User: The target is an ACT domain-containing protein from a Micrarchaeota archaeon, and the binder is an antibody Fv. Residues are numbered sequentially along each chain.
Target sequence: MDKVRKEKELVVVSENKVGVLHEISYRLSKAGINIDSIFAYVSDWEAVFRLVTTDHDTARRELIKIPYIKSIDSKEIVVIRMEDKPGSLANLMERLRRLNVDIETTYIIYRDGKYTDVALQPSEISADALLNLLKNNLK
Starting heavy and light chains: VH: EVKLLESGGGLVQPGGSLKLSCAASGFAISKSNMNWVRQAPGKGLEWIGEILANSNYTNYTPSLKDKFIISRDNAKNTLYLQMIKVRSEDTALYYCVRLEVKDRSLDSWGQGTLVTVSA VL: QAVVTQESALTTSPGETVTLTCRSSTGAITEYSYLNWVQEKPDHLFTGLIGGDFKRIPGVPARFSGSLIGDKAALTITGAQTEDEAIYFCALEVDMQDVFGGGTKLTVL

Predicted structure:
């Protein structure tokens, strides 16, 4: 059970219209795919969905078929499992600061009262580089 | 062997109600996308709606949404279609159909049950 | 509502190759579409032939194949047999609904 791992995230950009999330959810459900985490927002004329699913490649193939999807990108992210208690995130962020690592996106994927899994997308280094930094500097 | 057997059809008066059953064998109905399709006399096929695998999520042809209720009983491995306030245009053979998750195939069809709506 | 259009009838002979087509009013049918081909034989016996991935459903004879021709879906029967005389429906998923074509009556003489 690795404390730090890579995962894949789908970044889906669509027309900003009613029902996009419903169609995404429908297509993935009909293909037997669960959404582990979703982050969604609207920016100007576009809706953006960031998805971590149980089957990244199949999810990508399903969603690319939706006609009002403008783009789908696969991004590698780093997921770190830490204790689910006050201060755990602050400690992680201080370690990243000391390593001079800039994080573009972060969110919680999973939480069960014992552990919290946090997704990290670095702004300037690769996911592999961040993974190695975190493995070498975990305390 | 996968089998689907519809039942519960018959003669019903306009405005009446009827509940159709589809007994499944050879697979778990809870893990399949299930569909109802009908064929009126001398007409083609019309998709009525679906209930998705591992859920109670249902979806219908919009014009039929308030006329039908799809449900299933996983313990009895049986799919249901509740028909509400039937009209003469609801006279048809009603089919239970499985949509396979992996390849999206309509791979298993029952033989149908006839519903006749007459005054 | 989307309209799915098929030839109403086609005639072929044993051993011939015949192609049935399926067209959507909402736009081209593409490799991203989910489209099924289904055969109806007498006494309302329905059998799935081609799944949503455009491949034969297990157990379907090899003479049946699904493809795309231009903006249409096609069912090709290579070396038609007398038992292939049937009605063939396509079913296209549009806007979370399955829409059936009107069916093609294939006669094999």
């Amino acid at each position: 059970m690795d404390k730090v791992r890579k995962e894949k995230e789908l970044v889906v950009v669509s027309e900003n219209k009613v029902g996009v999330l419903h169609e995404i959810s429908y297509r993935l459900s009909k293909a037997g795919i669960n959404i582990d985490s979703i982050f969604a927002y609207v920016s100007d004329w576009e809706a953006v969905f960031r998805l971590v699913t149980t089957d990244h490649d199949t999810a990508r193939r399903e969603l690319i078929k939706i006609p009002y999807i403008k783009s789908i990108d696969s991004k590698e992210i780093v997921v770190i499992r830490m204790e689910d208690k006050p201060g755990s995130l602050a400690n992680l962020m201080e370690r990243l600061r000391r390593l001079n690592v800039d994080i573009e996106t972060t969110y919680i994927i999973y939480r069960d009262g014992k552990y919290t899994d946090v997704a990290l997308q670095p702004s300037e280094i690769s996911a592999d580089a961040l993974l190695n930094l975190l493995k070498n500097n975990l305390k | 062997e996968v089998k689907l057997l519809e039942s519960g059809g018959g003669l019903v008066q306009p405005g009446g109600s009827l509940k159709l059953s589809c007994a499944a064998s050879g697979f778990a109905i809870s893990k399949s996308n299930m569909n109802w399709v009908r064929q009126a006399p001398g007409k083609g096929l019309e998709w009525i709606g679906e209930i998705l695998a591992n859920s109670n999520y249902t979806n219908y042809t919009p014009s039929l949404k308030d006329k039908f209720i799809i449900s299933r009983d996983n313990a009895k491995n049986t799919l249901y279609l509740q028909m509400i306030k039937v009209r003469s245009e609801d006279t048809a053979l009603y089919y239970c159909v499985r949509l396979e998750v992996k390849d999206r195939s309509l791979d298993s069809w029952g033989q149908g049950t006839l519903v006749t709506v007459s005054a | 509502q989307a309209v799915v259009t098929q030839e109403s009838a086609l005639t072929t002979s044993p051993g011939e190759t015949v192609t049935l087509t399926c067209r959507s009013s909402t736009g081209a049918i593409t490799e991203y579409s989910y489209l099924n081909w289904v055969q109806e034989k007498p006494d309302h016996l329905f059998t799935g032939l081609i799944g949503g991935d455009f491949k034969r459903i297990p157990g379907v004879p090899a003479r049946f194949s699904g493809s795309l021709i231009g903006d249409k879906a096609a069912l090709t029967i290579t070396g038609a047999q007398t038992e292939d005389e049937a009605i063939y429906f396509c079913a296209l998923e549009v806007d979370m609904q399955d829409v059936f074509g009107g069916g093609t009556k294939l006669t094999v003489l």
Nothing here is measured in a lab: the structures are computed, and each effect is called from how a structure prediction model scores the interface. I'm curious, and would appreciate your insight, about whether heavy E50V leaves the target bound more firmly than the parent sequence does.

Model: No, far less firmly, by prediction. Heavy E50 sits in CDR-H2, where it hydrogen-bonds to target Y26, packs against that ring and forms a salt bridge with target K30. The model can't place the V50 variant reliably, so its new contacts can't be read. A likely reason for the drop is that valine has neither the charge to pair with K30 nor a polar group for Y26. The parent sequence stays as it is.

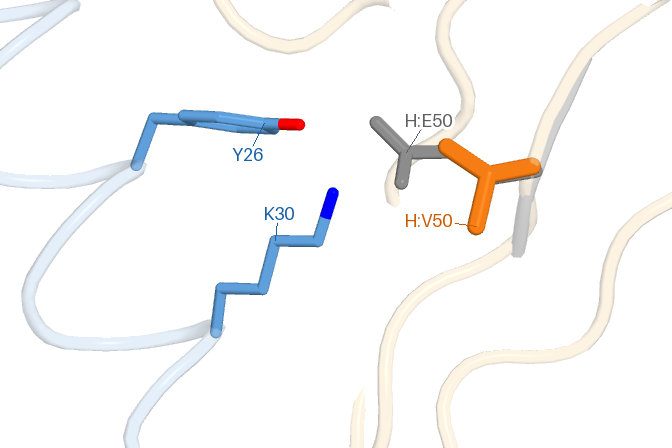
Heavy E50V laid onto the parent's pose, with the old side chain in gray, the new one in orange and target residues Y26 and K30 in blue. Only one of the repeated predictions is pictured each time, with dashes for its possible hydrogen bonds; the discussion ignores those that don't recur across predictions.

User: State whether heavy L52S/light Y32Q is favourable or unfavourable for binding.

Model: Unfavourable, and the predicted loss is large. Heavy L52, also in CDR-H2, lies against target Y26 and K30, while light Y32, in CDR-L1, rests on target K65. The variant has no reliable pose, so neither replacement's contacts are known. Serine is smaller and more polar than leucine, which probably costs some greasy contact, but the two mutations come together and the blame can't be divided. The parent sequence is unchanged.

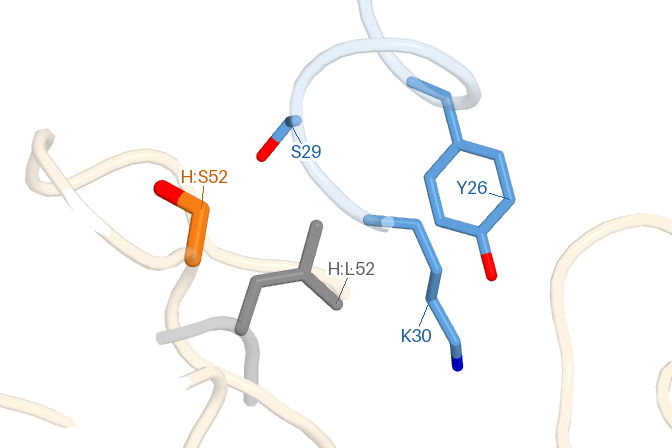
Heavy L52S beside target residues Y26, S29 and K30.

User: Is the effect of heavy R104H/light Y34N on affinity positive, negative, or null?

Model: Null, as far as the model can tell. Heavy R104, in CDR-H3, has a salt bridge with target E62 but also sits close to K30, which carries the same charge. H104 makes only slight contact with K30, E62 and K65. Light Y34, in CDR-L1, hydrogen-bonds to E62 and K65 and packs on K65; N34 keeps only the bond to K65. Light Y32 picks up packing on target I64. Relief from the R104–K30 repulsion may offset some of the lost contact, though the pair can't show that. Neither mutation is carried forward.

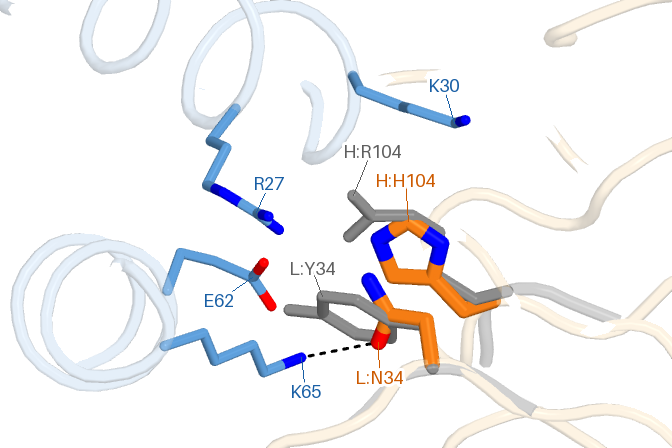
Heavy R104H and light Y34N near target residues R27, K30, E62 and K65.

User: How does the heavy N33R/E50Y variant stack up against the parent sequence on binding?

Model: Far behind it, in the model's ranking. Heavy N33, in CDR-H1, hydrogen-bonds to the backbone of target K30 and packs on that residue; E50 holds Y26 and K30 as before. The new contacts can't be read, because the pose isn't reliable. One plausible reason is charge: the variant adds a positive arginine and removes a negative glutamate in a region that faces K30. The parent sequence stands.

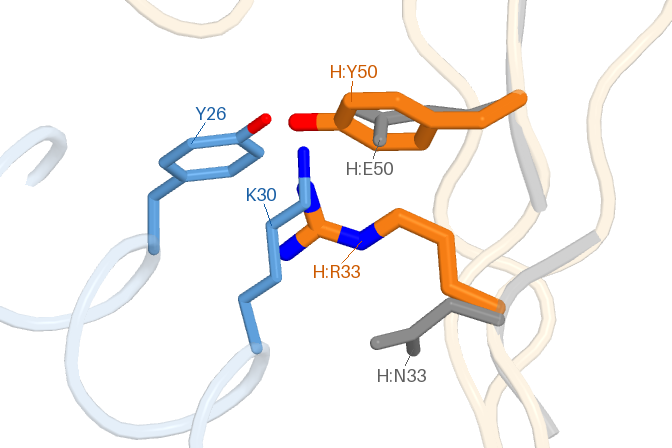
Heavy N33R and E50Y laid onto the parent's pose, with target residues Y26 and K30.

User: I'm tempted to drop light Y32E from the panel. Would that mean missing a better binder?

Model: Yes, keep it; it is predicted to bind better. E32 still packs on target K65, as Y32 does. Around it, heavy L52 gains contact with S29 and light E93 gains packing on K30, while light Y34 shifts its packing from K65 to E62 and heavy L99 loses K30. This is a single mutation, so the gain belongs to it, but such mixed contact changes don't explain why. Light E32 joins the parent sequence.

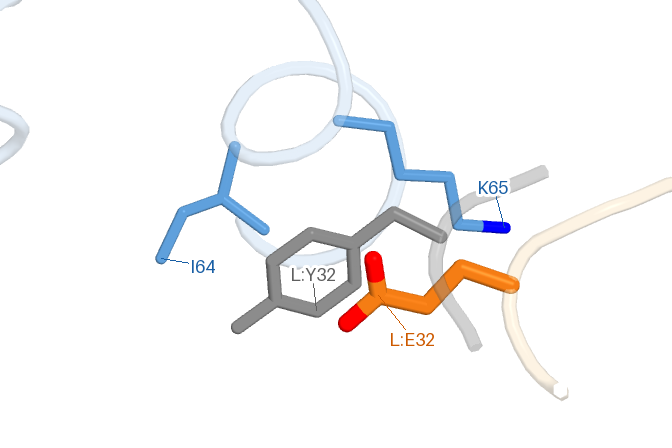
Light Y32E beside target residues I64 and K65.

User: With E32 in place, I'm curious whether heavy E50I/R104E leaves the target bound more firmly than the parent sequence does.

Model: No, less firmly, according to the model. I50 has only slight contact with target Y26 and K30, so the hydrogen bond and salt bridge of E50 are gone. At position 104 the charge flips: E104 forms a salt bridge with K30 but now sits near E62, which is also negative. Light E93 gains a salt bridge with target R27, yet the variant still falls short. Losing E50's polar contacts is a likely contributor, though the two mutations aren't separated. The parent sequence remains.

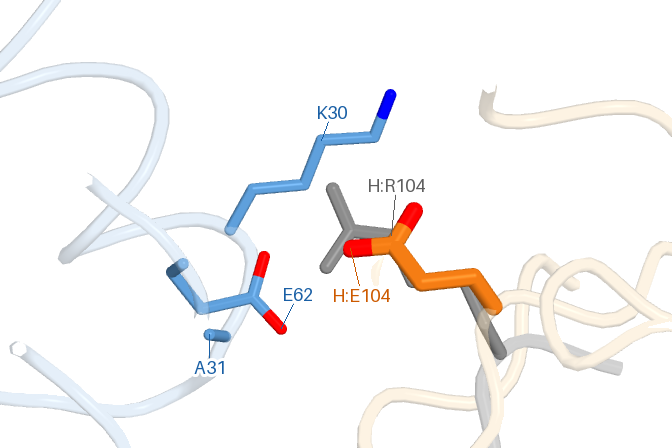
Heavy R104E among target residues K30, A31 and E62.

User: State whether heavy N33D/light E32V is favourable or unfavourable for binding.

Model: Unfavourable, with a large predicted loss. In the parent sequence, heavy N33 hydrogen-bonds to the backbone of target K30 and light E32 packs on K65. The model finds no dependable pose for D33 and V32, so the contacts don't explain the result. Valine does give up the charge that E32 holds beside K65, which may matter, but N33D could be equally responsible. Both mutations are left out.

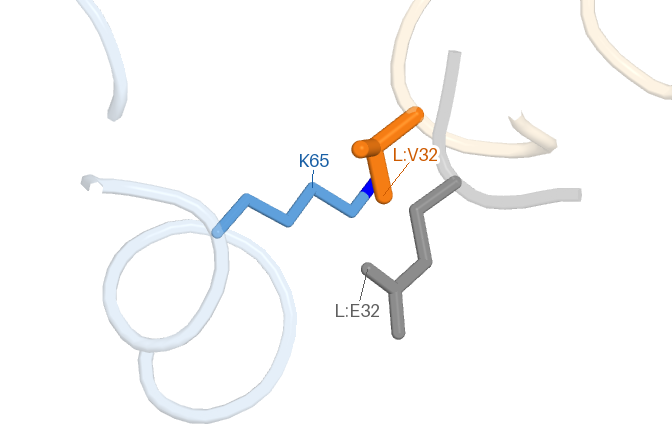
Light E32V laid onto the parent's pose, with target residue K65.

User: Is the effect of heavy A28P/N33H on affinity positive, negative, or null?

Model: Positive, by prediction. H33 keeps the hydrogen bond to the backbone of target K30 and adds packing on that residue. Position 28, also in CDR-H1, has no lasting contact with the target before or after. Elsewhere there are losses: heavy L52 leaves S29, heavy R104 loses its salt bridge with E62, and light E93 no longer packs on K30. Histidine's larger ring probably helps cover K30, but a contribution from P28 can't be excluded. Both mutations enter the parent sequence.

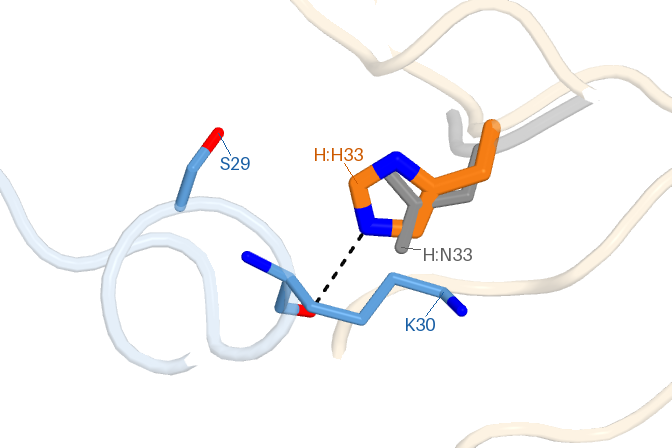
Heavy N33H beside target residues S29 and K30.

User: How does the heavy L99M/R104Q plus light E32K/Q97H variant stack up against this parent sequence on binding?

Model: Ahead of it, in the predicted ranking. Heavy Q104 still packs on target K30, now without a like charge beside it, which may be part of the gain. Light K32 packs on K65 but gives up E32's salt bridge and backbone hydrogen bond there. Heavy M99 touches K30 only lightly, as L99 does, and light position 97, in CDR-L3, has no steady contact either way. Nearby, light Y34 now packs on R27 and K65, though it loses its hydrogen bond to K65, and light E93 gains a salt bridge with R27. Credit can't be split among four mutations; all of them carry forward.

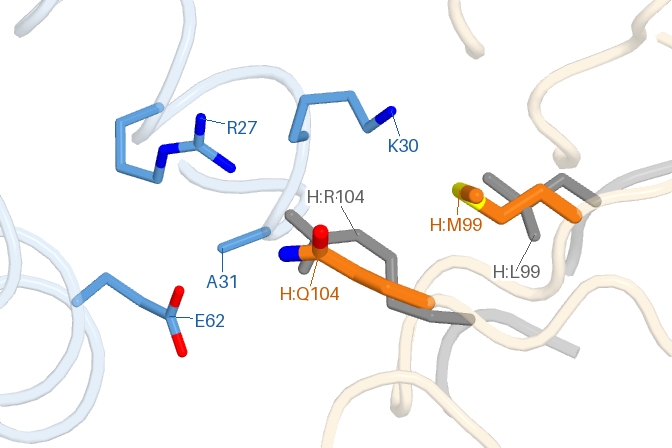
Heavy R104Q and L99M near target residues R27, K30, A31 and E62.

User: I'm tempted to drop light K32Q/Y34D from the panel. Would that mean missing a better binder?

Model: No, drop it; predicted binding declines. Q32 moves its packing from target K65 to I64. The parent's Y34 packs on R27, E62 and K65 and hydrogen-bonds to E62. D34 gains a salt bridge with K65 but sits close to E62, another negative charge. That repulsion, along with the lost aromatic ring, is a reasonable suspect, although K32Q may also contribute. The parent sequence keeps K32 and Y34.

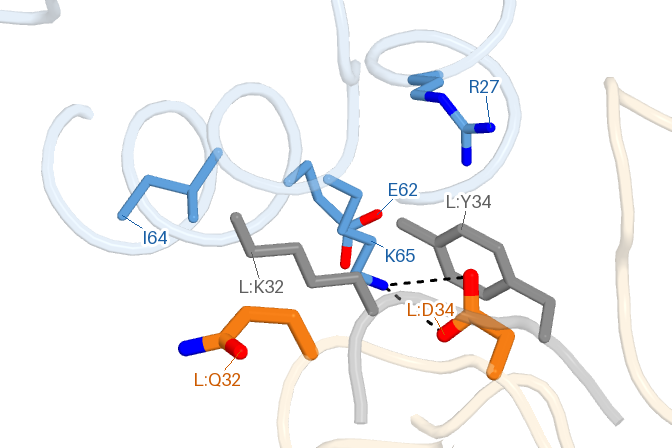
Light Y34D and K32Q among target residues R27, E62, I64 and K65.

User: I'd like your insight on whether heavy Y57L/light E93H leaves the target bound more firmly than the parent sequence does.

Model: No, far less firmly, the model predicts. Heavy Y57, in CDR-H2, hydrogen-bonds to target H22 and packs on Y26; L57 has no steady contact with the target. Light E93 gives up its salt bridge with R27, and H93 instead bonds to and packs on Y26. Heavy E50 also loses its packing on Y26, and light Y34 comes away from R27 and E62. Leucine can't replace tyrosine's hydrogen bond, which may explain part of the fall, but the two mutations aren't tested apart. Neither is kept.

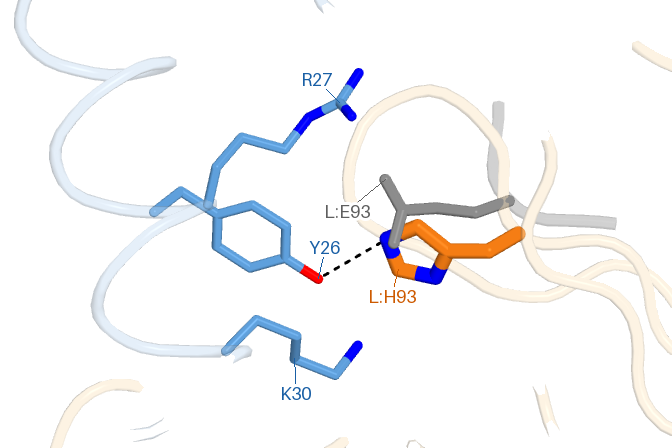
Light E93H beside target residues Y26, R27 and K30.

User: State whether heavy N59S/V101E plus light K32Q/M96S is favourable or unfavourable for binding.

Model: Unfavourable, by a wide predicted margin. Light M96, in CDR-L3, packs on target H22, E23 and Y26; S96 keeps only Y26, along with the backbone hydrogen bond to it. Heavy V101, in CDR-H3, packs on A31, whereas E101 shifts to G32. Heavy N59 loses a slight contact with Y26, and light Q32 still packs on K65. Serine's short side chain probably leaves H22 and E23 less covered, but four mutations share the blame. The parent sequence is unchanged.

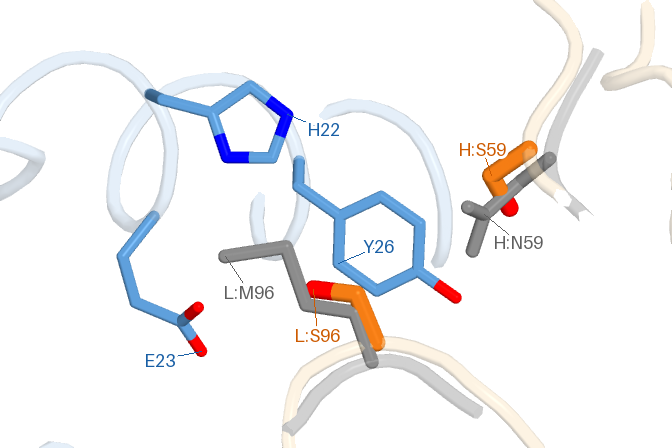
Light M96S and heavy N59S near target residues H22, E23 and Y26.

User: Is the effect of light M96V alone on affinity positive, negative, or null?

Model: Negative, by prediction, and here a single mutation accounts for it. V96 keeps the backbone hydrogen bond to target Y26 and its packing there, but loses H22 and E23. Valine is also hydrophobic, so the likely shortfall is size: it is shorter than methionine. M96 stays in the parent sequence.

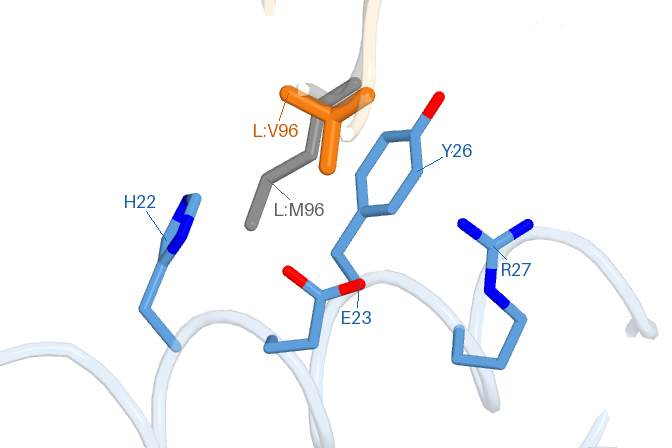
Light M96V among target residues H22, E23, Y26 and R27.

User: How does the heavy V101Y/light Y34N variant stack up against the parent sequence on binding?

Model: Far behind it, on the model's reckoning. Y101 packs on target G32 instead of A31. N34 hydrogen-bonds to K65 but loses Y34's packing on R27, E62 and K65 and its bond to E62. The smaller asparagine may cost contact, yet Y34N looks neutral beside R104H in the original parent, so its effect may depend on context, or V101Y may do the harm. Neither mutation is adopted.

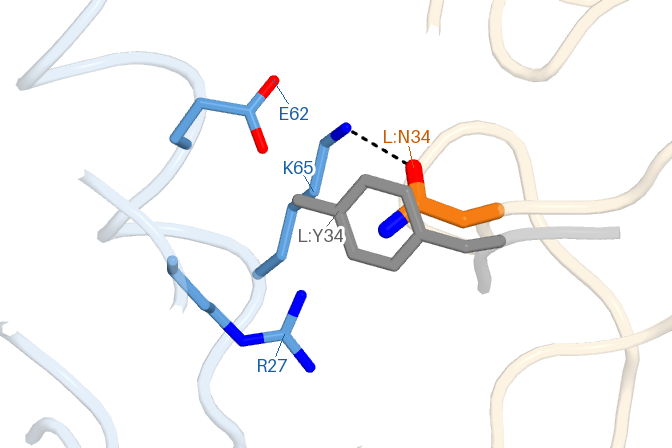
Light Y34N beside target residues R27, E62 and K65.

User: Which sequence comes out best overall?

Model: The parent carrying heavy A28P/N33H/L99M/R104Q and light Y32K/Q97H. It is predicted to bind far better than the starting design, with moderate confidence in the modelled interface.
Best heavy and light chains: VH: EVKLLESGGGLVQPGGSLKLSCAASGFPISKSHMNWVRQAPGKGLEWIGEILANSNYTNYTPSLKDKFIISRDNAKNTLYLQMIKVRSEDTALYYCVRMEVKDQSLDSWGQGTLVTVSA VL: QAVVTQESALTTSPGETVTLTCRSSTGAITEKSYLNWVQEKPDHLFTGLIGGDFKRIPGVPARFSGSLIGDKAALTITGAQTEDEAIYFCALEVDMHDVFGGGTKLTVL

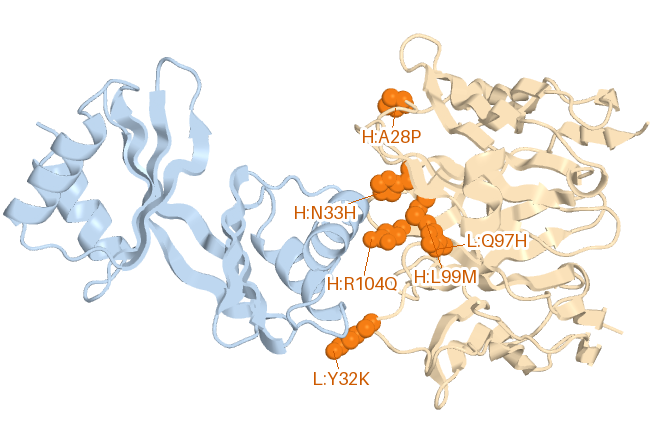
The whole final complex, with the target in pale blue, the binder in pale orange and the side chains that differ from the start as orange spheres.

User: So what does this target want from a binder?

Model: The predictions favor a binder that grips target Y26 and K30 from the heavy chain and reaches R27, E62 and K65 from the light chain.

The clearest lesson is heavy position 50: keep the glutamate, which serves both Y26 and K30. Valine alone is predicted to be much worse, and isoleucine and tyrosine appear only in losing combinations. Light position 96 favors a long, hydrophobic methionine across H22, E23 and Y26; valine alone falls short.

Heavy position 33 appears to suit histidine over K30, though it arrives with A28P. At heavy 104, neutral glutamine sits in the best design, while the glutamate variant loses alongside E50I. At light 32, glutamate alone improves on tyrosine and lysine belongs to a later gain, so opposite charge to K65 can't be the whole story; valine and glutamine appear only in losing combinations.

Other advice is more tentative. Heavy Y57 and L52, light E93 and a compact V101 against A31 look worth keeping, but their replacements are tested only in company. Light Y34 offers broad contact, yet asparagine's effect there varies. What to avoid, on these predictions, is trimming the side chains that cover Y26, removing the negative charge that meets K30, or placing a new negative charge beside E62.